User: This site on a Bacillota HicB family antitoxin poses a chemical problem: acidic side chains lie among exposed hydrophobic ones, and a nanobody has to accommodate both.

The target sequence is: MKKDFNYYMSLNYPVEISVIPEDEGGGYLASIPLLPGCMTDGETVEEAYTNLQDAKREWIIDMLDRGLPINEPNMKPHFSGRFVVRVPKTLHRLLAEESEREGISLNQFVNNSLAFVVGQKLAH

The starting nanobody is: QLQLVESGGGLVQAGGSMRLSCAASRNISFLTMGWHRQAPGKQRELVAKIIARRTEYADSVKGRFTISRDNTKNTVYLQMNSLKVEDTAVYYCAALEYATEEDYWGQGTQVTVSS

Folding the sequences together gives this model.
Amino acid sequence: MKKDFNYYMSLNYPVEISVIPEDEGGGYLASIPLLPGCMTDGETVEEAYTNLQDAKREWIIDMLDRGLPINEPNMKPHFSGRFVVRVPKTLHRLLAEESEREGISLNQFVNNSLAFVVGQKLAH
Amino acid sequence: QLQLVESGGGLVQAGGSMRLSCAASRNISFLTMGWHRQAPGKQRELVAKIIARRTEYADSVKGRFTISRDNTKNTVYLQMNSLKVEDTAVYYCAALEYATEEDYWGQGTQVTVSS
């Protein structure tokens, strides 16, 4: 089976998002470590992630056109329910304060908040 | 194969400004692009580099030099302000491609700062 553009786009590559220090321009850096050099940025996490999808498409096309190897994730496609997000200290404090006010764990409050946002998207 | 061609060098008075350009023969979006310089009798040194929008500068040029890129033109720029005689050097455009671990270098452009 030929490994073409659609093959690689179907694979689940881990993504990293980190805060860019203000003295380096600020915002968020998004990257795909298994695709070396495949990175971009944005003013928000959402923008950085969206820009990264475009960067991934362009990166894969470039490697295929040049006949260069493309790394593949060694993980079976699945969702563990576990991931890591780095957030500003102020947002972290506000999340902790609100979860305490509601009498639930920080983890549960974040889960509820994410479920609410996803639920709004699915309602449309 | 990536080819890099520098332009914009020349003679400038101290305190003046100059902009260097580096035209690349293909897409630079996924490359670490940078400028290095070599003064007579000295080792080549990093001046500035850029990946995505993250920039890094040598201490000697911070606040005076700005690296930027235009991916639609496959071009990288070095804006040099408040130039000093000590900035006199041959300036080289460089690219690092992480996917292949290859470095690419231009032929260099002379910058001469007169007092």

How should I read the comparisons?

Advisor: All structures and binding changes here are computed predictions, with no laboratory measurement behind them. Each mutant is made from and compared with the template, the best design so far. Substitutions are in the binder, and abbreviated residues belong to the target unless marked otherwise.

User: Predict engagement after changing phenylalanine 30 to glutamine, arginine 54 to histidine and threonine 100 to tryptophan. The CDR1 phenylalanine lies against Gly37, Ala55, Glu58 and Trp59, the CDR2 arginine pairs with Glu24, and the CDR3 threonine touches Leu68.

Advisor: Probably weaker engagement. No reliable pose emerges. Losing aromatic packing or the salt bridge could be responsible, as could the added bulk.

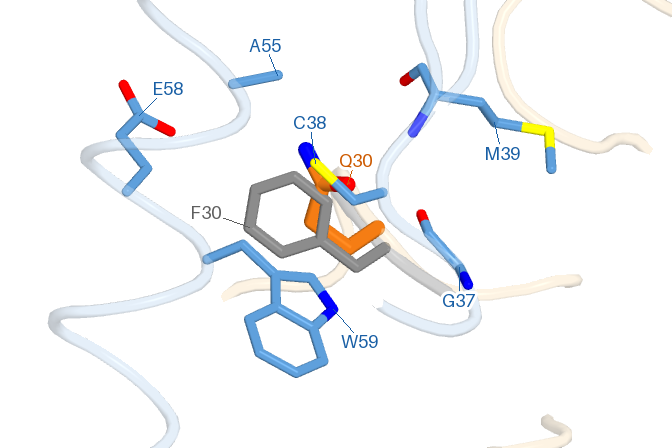
Phenylalanine 30 to glutamine on the template's pose near Ala55 and Trp59, with the old side chain gray, the new orange and target residues blue. These views use one predicted model apiece and draw its polar contacts as dashes; the description keeps to bonds found in a majority of the models.

User: What is the expected outcome of isoleucine 51 to glutamine, alanine 52 to phenylalanine and threonine 100 to serine? The first two, in CDR2, meet strand residues Met39 and Thr40; the third meets Leu68.

Advisor: Probably diminished binding. The placement is uncertain, but polarity beside methionine or crowding at the strand may hurt.

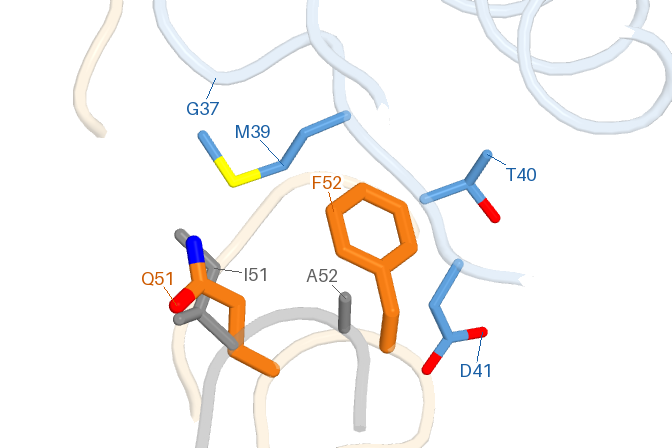
Isoleucine 51 to glutamine and alanine 52 to phenylalanine near Met39 and Thr40.

User: How does arginine 26 to tyrosine affect the favourability of binding? This CDR1 arginine sits near the similarly charged Arg66.

Advisor: It is predicted to go down, with no dependable pose. Removing a repulsion ought to help, so the contacts do not explain this.

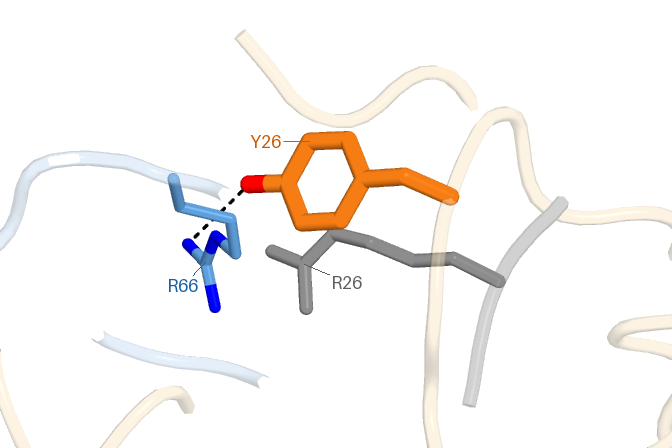
Arginine 26 to tyrosine near Arg66.

User: Is arginine 53 to glutamate likely to strengthen binding? This CDR2 residue forms salt bridges with Asp41 and Glu43 and hydrogen bonds to the Gly26 backbone.

Advisor: No, it probably weakens it. The new contacts are unresolved, but reversing the charge presumably turns attraction into repulsion.

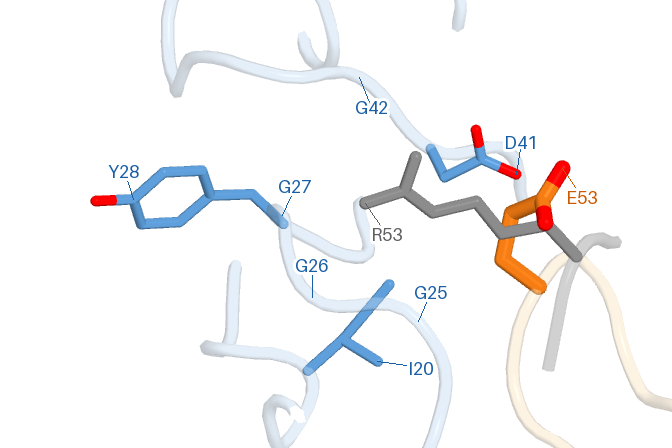
Arginine 53 to glutamate near Gly26 and Asp41.

User: Predict the consequence of arginine 26 to phenylalanine, phenylalanine 30 to tyrosine and alanine 52 to valine. Their neighbours include Arg66, Trp59 and Thr40, respectively.

Advisor: Probably weaker engagement. The binder cannot be placed confidently. A hydroxyl may suit the hydrophobic patch poorly, though any of the three could contribute.

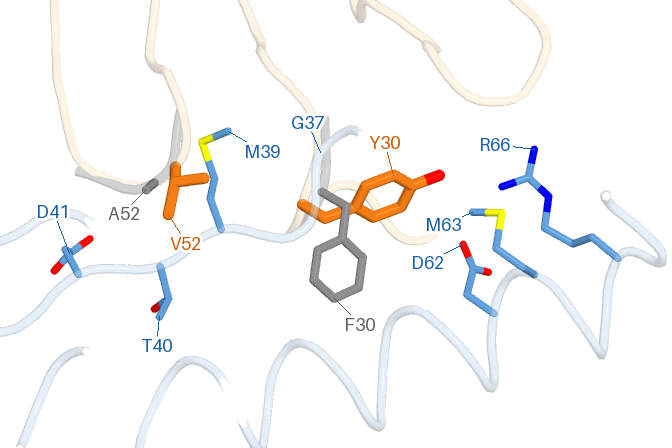
Phenylalanine 30 to tyrosine and alanine 52 to valine on the template's pose, with Gly37 and Thr40.

User: What is expected from glutamate 56 to asparagine, at a CDR2 position with no persistent target contact?

Advisor: Probably improved binding, and this mutant becomes the template. Asparagine hydrogen bonds to Glu24 in a target loop. A neutral amide can donate to that carboxylate, which glutamate would likely repel.

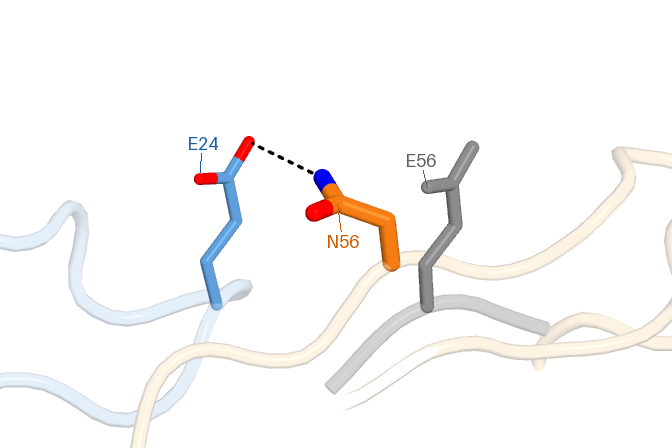
Glutamate 56 to asparagine near Glu24.

User: How does favourability respond to arginine 53 to tryptophan, glutamate 97 to aspartate and tyrosine 98 to leucine? The arginine bridges Asp41 and Glu43. In CDR3, the glutamate pairs with Arg66 and the tyrosine covers Pro36 and Gly37.

Advisor: It falls sharply in the prediction, leaving no trustworthy pose. Salt bridges and ring packing may suffer together.

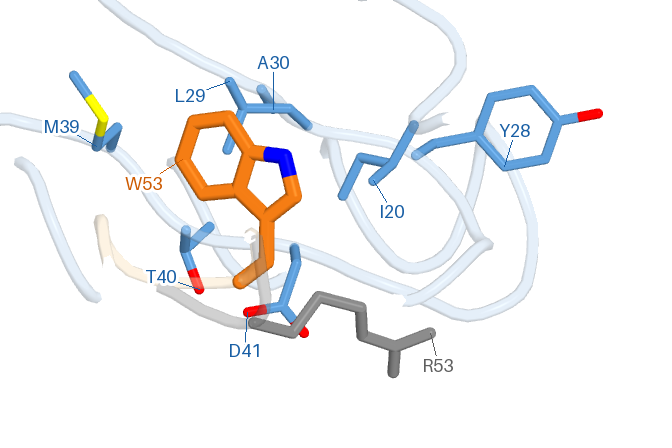
Arginine 53 to tryptophan on the template's pose near Ile20 and Asp41.

User: Is arginine 54 to tryptophan likely to help? The arginine rests against Ile20 and pairs with Glu24.

Advisor: No, it probably weakens binding. Tryptophan touches both, adds Leu29 and hydrogen bonds to Glu24, but that apparently cannot replace the salt bridge.

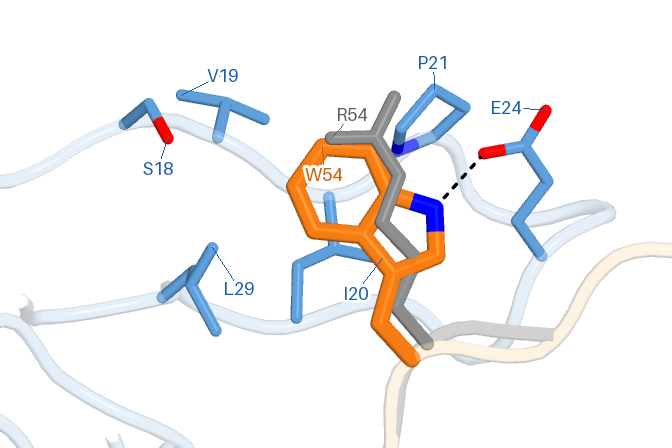
Arginine 54 to tryptophan near Ile20, Glu24 and Leu29.

User: Predict engagement for isoleucine 51 to valine, arginine 53 to serine and arginine 54 to leucine. The isoleucine touches Met39; the arginines pair with Asp41, Glu43 and Glu24.

Advisor: Probably weaker. Valine keeps Met39, serine hydrogen bonds to Asp41, and leucine meets Ile20 and Leu29. However, the salt bridges vanish, along with binder Ala52's packing and binder Thr55's backbone bond to Glu24. This suggests that the arginines help seat the whole loop.

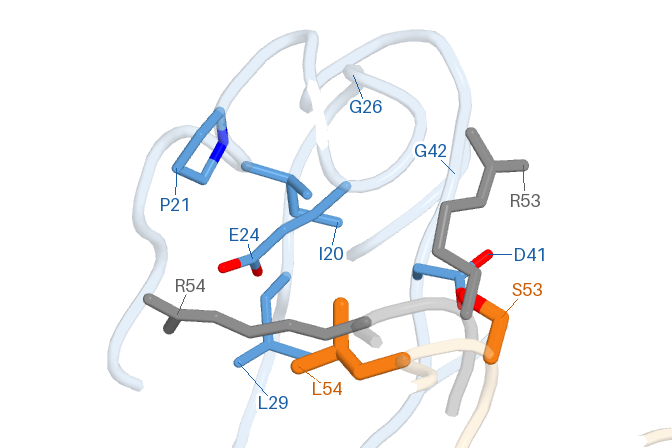
Arginine 53 to serine and arginine 54 to leucine near Ile20, Glu24 and Asp41.

User: What should I expect from arginine 53 to glutamine alone? Besides its polar contacts, the arginine leans on Ile20.

Advisor: Probably diminished binding, with the geometry unsettled. Even a long polar replacement falls short, which points to a need for positive charge beside Asp41 and Glu43.

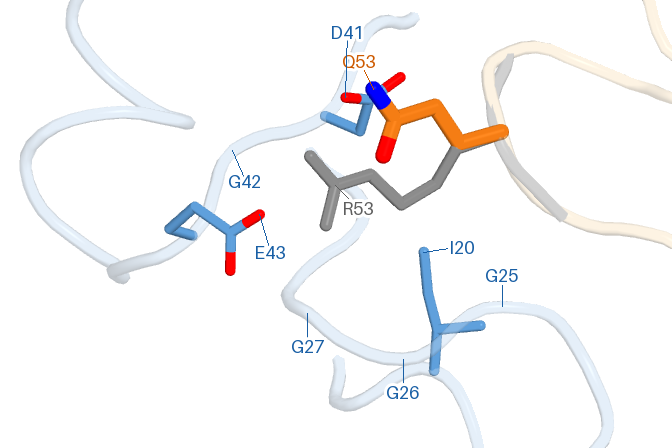
Arginine 53 to glutamine on the template's pose near Asp41 and Glu43.

User: How is favourability affected by arginine 53 to isoleucine, asparagine 56 to glutamine and threonine 100 to aspartate? They contact that acidic pair, Glu24 and Leu68, respectively.

Advisor: It is predicted to drop steeply. No clear arrangement appears, but lost salt bridges and a charge beside leucine are plausible costs.

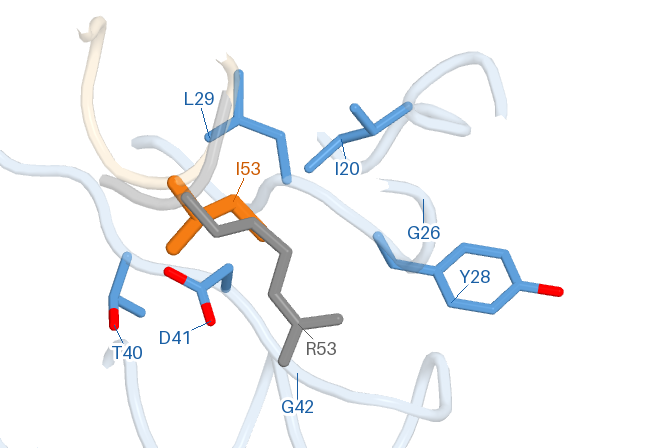
Arginine 53 to isoleucine on the template's pose near Ile20 and Asp41.

User: Are arginine 26 to tyrosine, alanine 99 to tyrosine and threonine 100 to valine likely to strengthen binding? The originals sit by Arg66, Met63 and Leu68.

Advisor: No, they probably weaken it greatly, and the contacts are uncertain. The first substitution is already unfavourable alone, and a ring at 99 may crowd the target's helix.

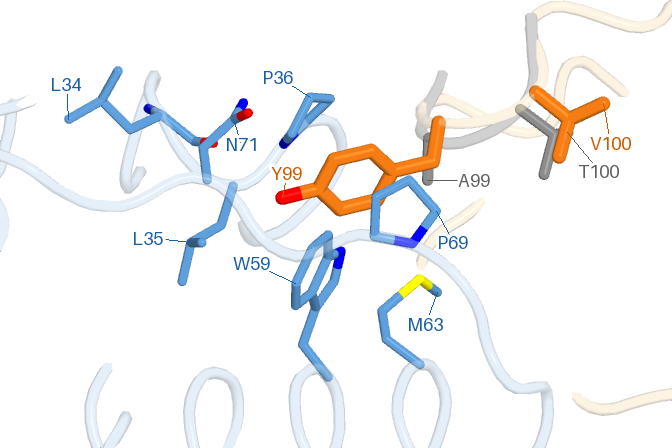
Alanine 99 to tyrosine and threonine 100 to valine on the template's pose near Trp59 and Met63.

User: Predict the consequence of alanine 52 to tryptophan, glutamate 97 to isoleucine and alanine 99 to valine. The first touches Thr40 and Asp41, the second Arg66, the third Met63.

Advisor: Probably much weaker engagement. Without a credible pose, crowding at the strand and loss of the Arg66 salt bridge remain suspicions.

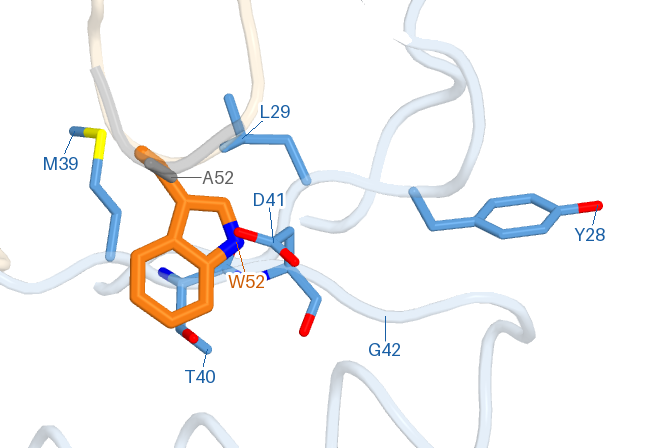
Alanine 52 to tryptophan on the template's pose near Thr40 and Asp41.

User: What is expected from isoleucine 51 to tyrosine, threonine 55 to lysine and glutamate 97 to tyrosine? Their partners are Met39, the Glu24 backbone and Arg66.

Advisor: Probably greatly diminished binding, with no well-defined complex. The Arg66 pairing is again removed, and two new rings may be hard to fit.

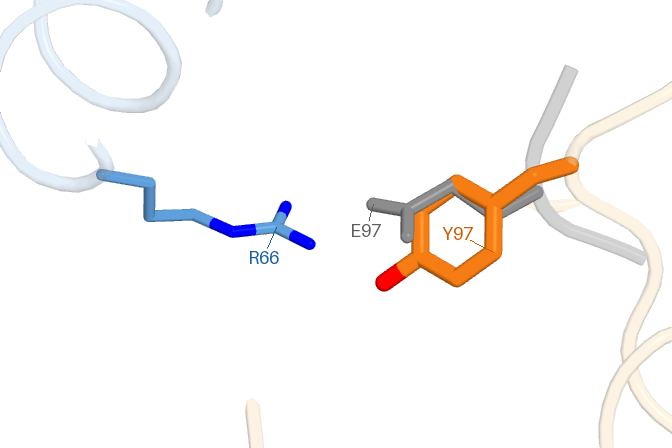
Glutamate 97 to tyrosine on the template's pose near Arg66.

User: How does favourability change with alanine 99 to valine alone, where CDR3 meets the helix at Met63?

Advisor: It is predicted to go up, making this the template. Valine touches the same methionine, and its extra methyl groups probably fill the space better. The earlier loss in a mutant containing it therefore likely comes from the accompanying substitutions.

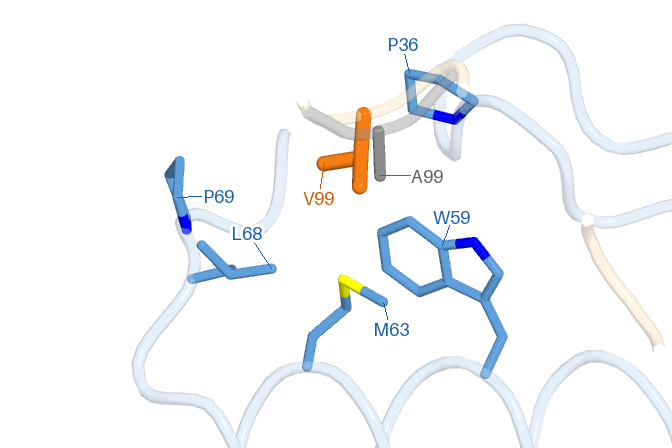
Alanine 99 to valine near Pro36, Trp59 and Met63.

User: Would alanine 52 to valine, arginine 53 to serine and asparagine 56 to serine strengthen binding? The alanine meets Thr40 and Asp41, the arginine Asp41 and Glu43, and the asparagine Glu24.

Advisor: No, they probably weaken it. The new valine and binder Tyr98 gain contact with Met39, and binder Ser53 hydrogen bonds to Asp41. That seems too little to offset losing two salt bridges and the bonds from binder positions 55 and 56 to Glu24.

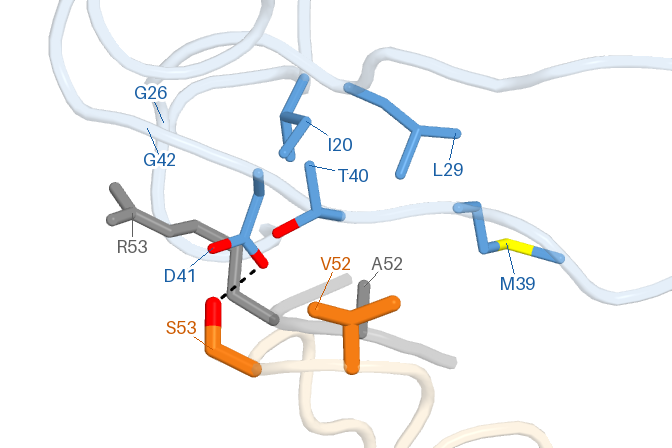
Alanine 52 to valine and arginine 53 to serine near Met39, Thr40 and Asp41.

User: Predict engagement after serine 29 to arginine, isoleucine 51 to leucine and tyrosine 98 to phenylalanine. The CDR1 serine has no stable partner, the isoleucine touches Met39, and the tyrosine covers Pro36 and Gly37.

Advisor: Probably stronger engagement, and all three enter the template. Arginine forms salt bridges with Asp54 and Glu58 on the helix and lies against Ala55 and Glu58. Leucine and phenylalanine keep their predecessors' partners. Binder Asn27 also gains a hydrogen bond to Glu58, and binder Phe30 reaches Cys38. The new charge pairing is a plausible reason, but no mutant isolates it.

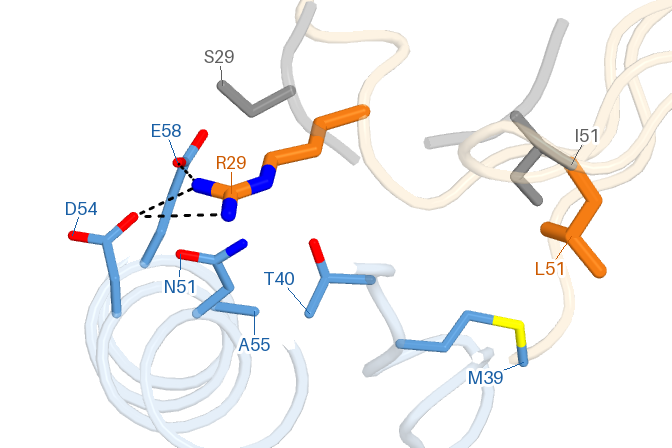
Serine 29 to arginine and isoleucine 51 to leucine with Met39, Asp54 and Glu58.

User: What is the expected outcome of threonine 55 to valine? This CDR2 residue shares a backbone hydrogen bond with Glu24.

Advisor: Probably unchanged binding, so the template stays. Valine keeps that bond and adds packing against Glu24, while binder Arg29 loses its packing against Glu58. A bond between backbones presumably tolerates a side chain of similar shape.

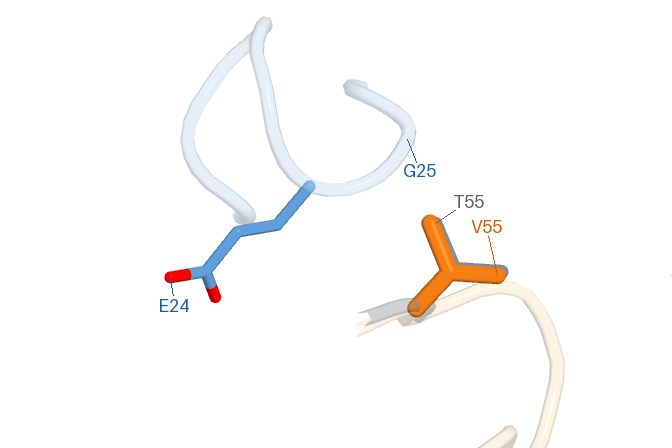
Threonine 55 to valine near Glu24 and Gly25.

User: Which design ranks best overall?

Advisor: The one combining serine 29 to arginine, isoleucine 51 to leucine, glutamate 56 to asparagine, tyrosine 98 to phenylalanine and alanine 99 to valine. Its predicted binding is far better than the starting design's, with moderate confidence in the interface.

Its sequence is: QLQLVESGGGLVQAGGSMRLSCAASRNIRFLTMGWHRQAPGKQRELVAKILARRTNYADSVKGRFTISRDNTKNTVYLQMNSLKVEDTAVYYCAALEFVTEEDYWGQGTQVTVSS

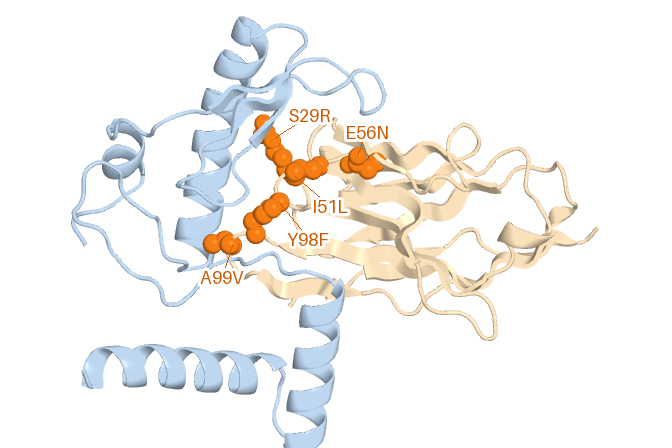
The final complex, with the target pale blue, the binder pale orange and side chains that differ from the start as orange spheres.

User: What does this target want from a binder?

Advisor: The predictions favour positive charges and hydrogen bond donors facing its acids: binder Arg53 at Asp41 and Glu43, binder Arg54 and Asn56 at Glu24, and possibly binder Arg29 at Asp54 and Glu58. Binder Glu97 supplies the opposite pairing with Arg66.

For the hydrophobic patches, they favour valine at binder position 99 against Met63. Less directly, they support aromatic rings at 30 and 98, an aliphatic chain at 51 and a small residue at 52. Position 55 bonds through its backbone and accepts threonine or valine.

They disfavour replacing the binder's arginines at 53 and 54, or at 26, where the reason is unclear. Large rings at 51, 52, 97, 99 and 100 also look best avoided, although that evidence comes only from combined substitutions.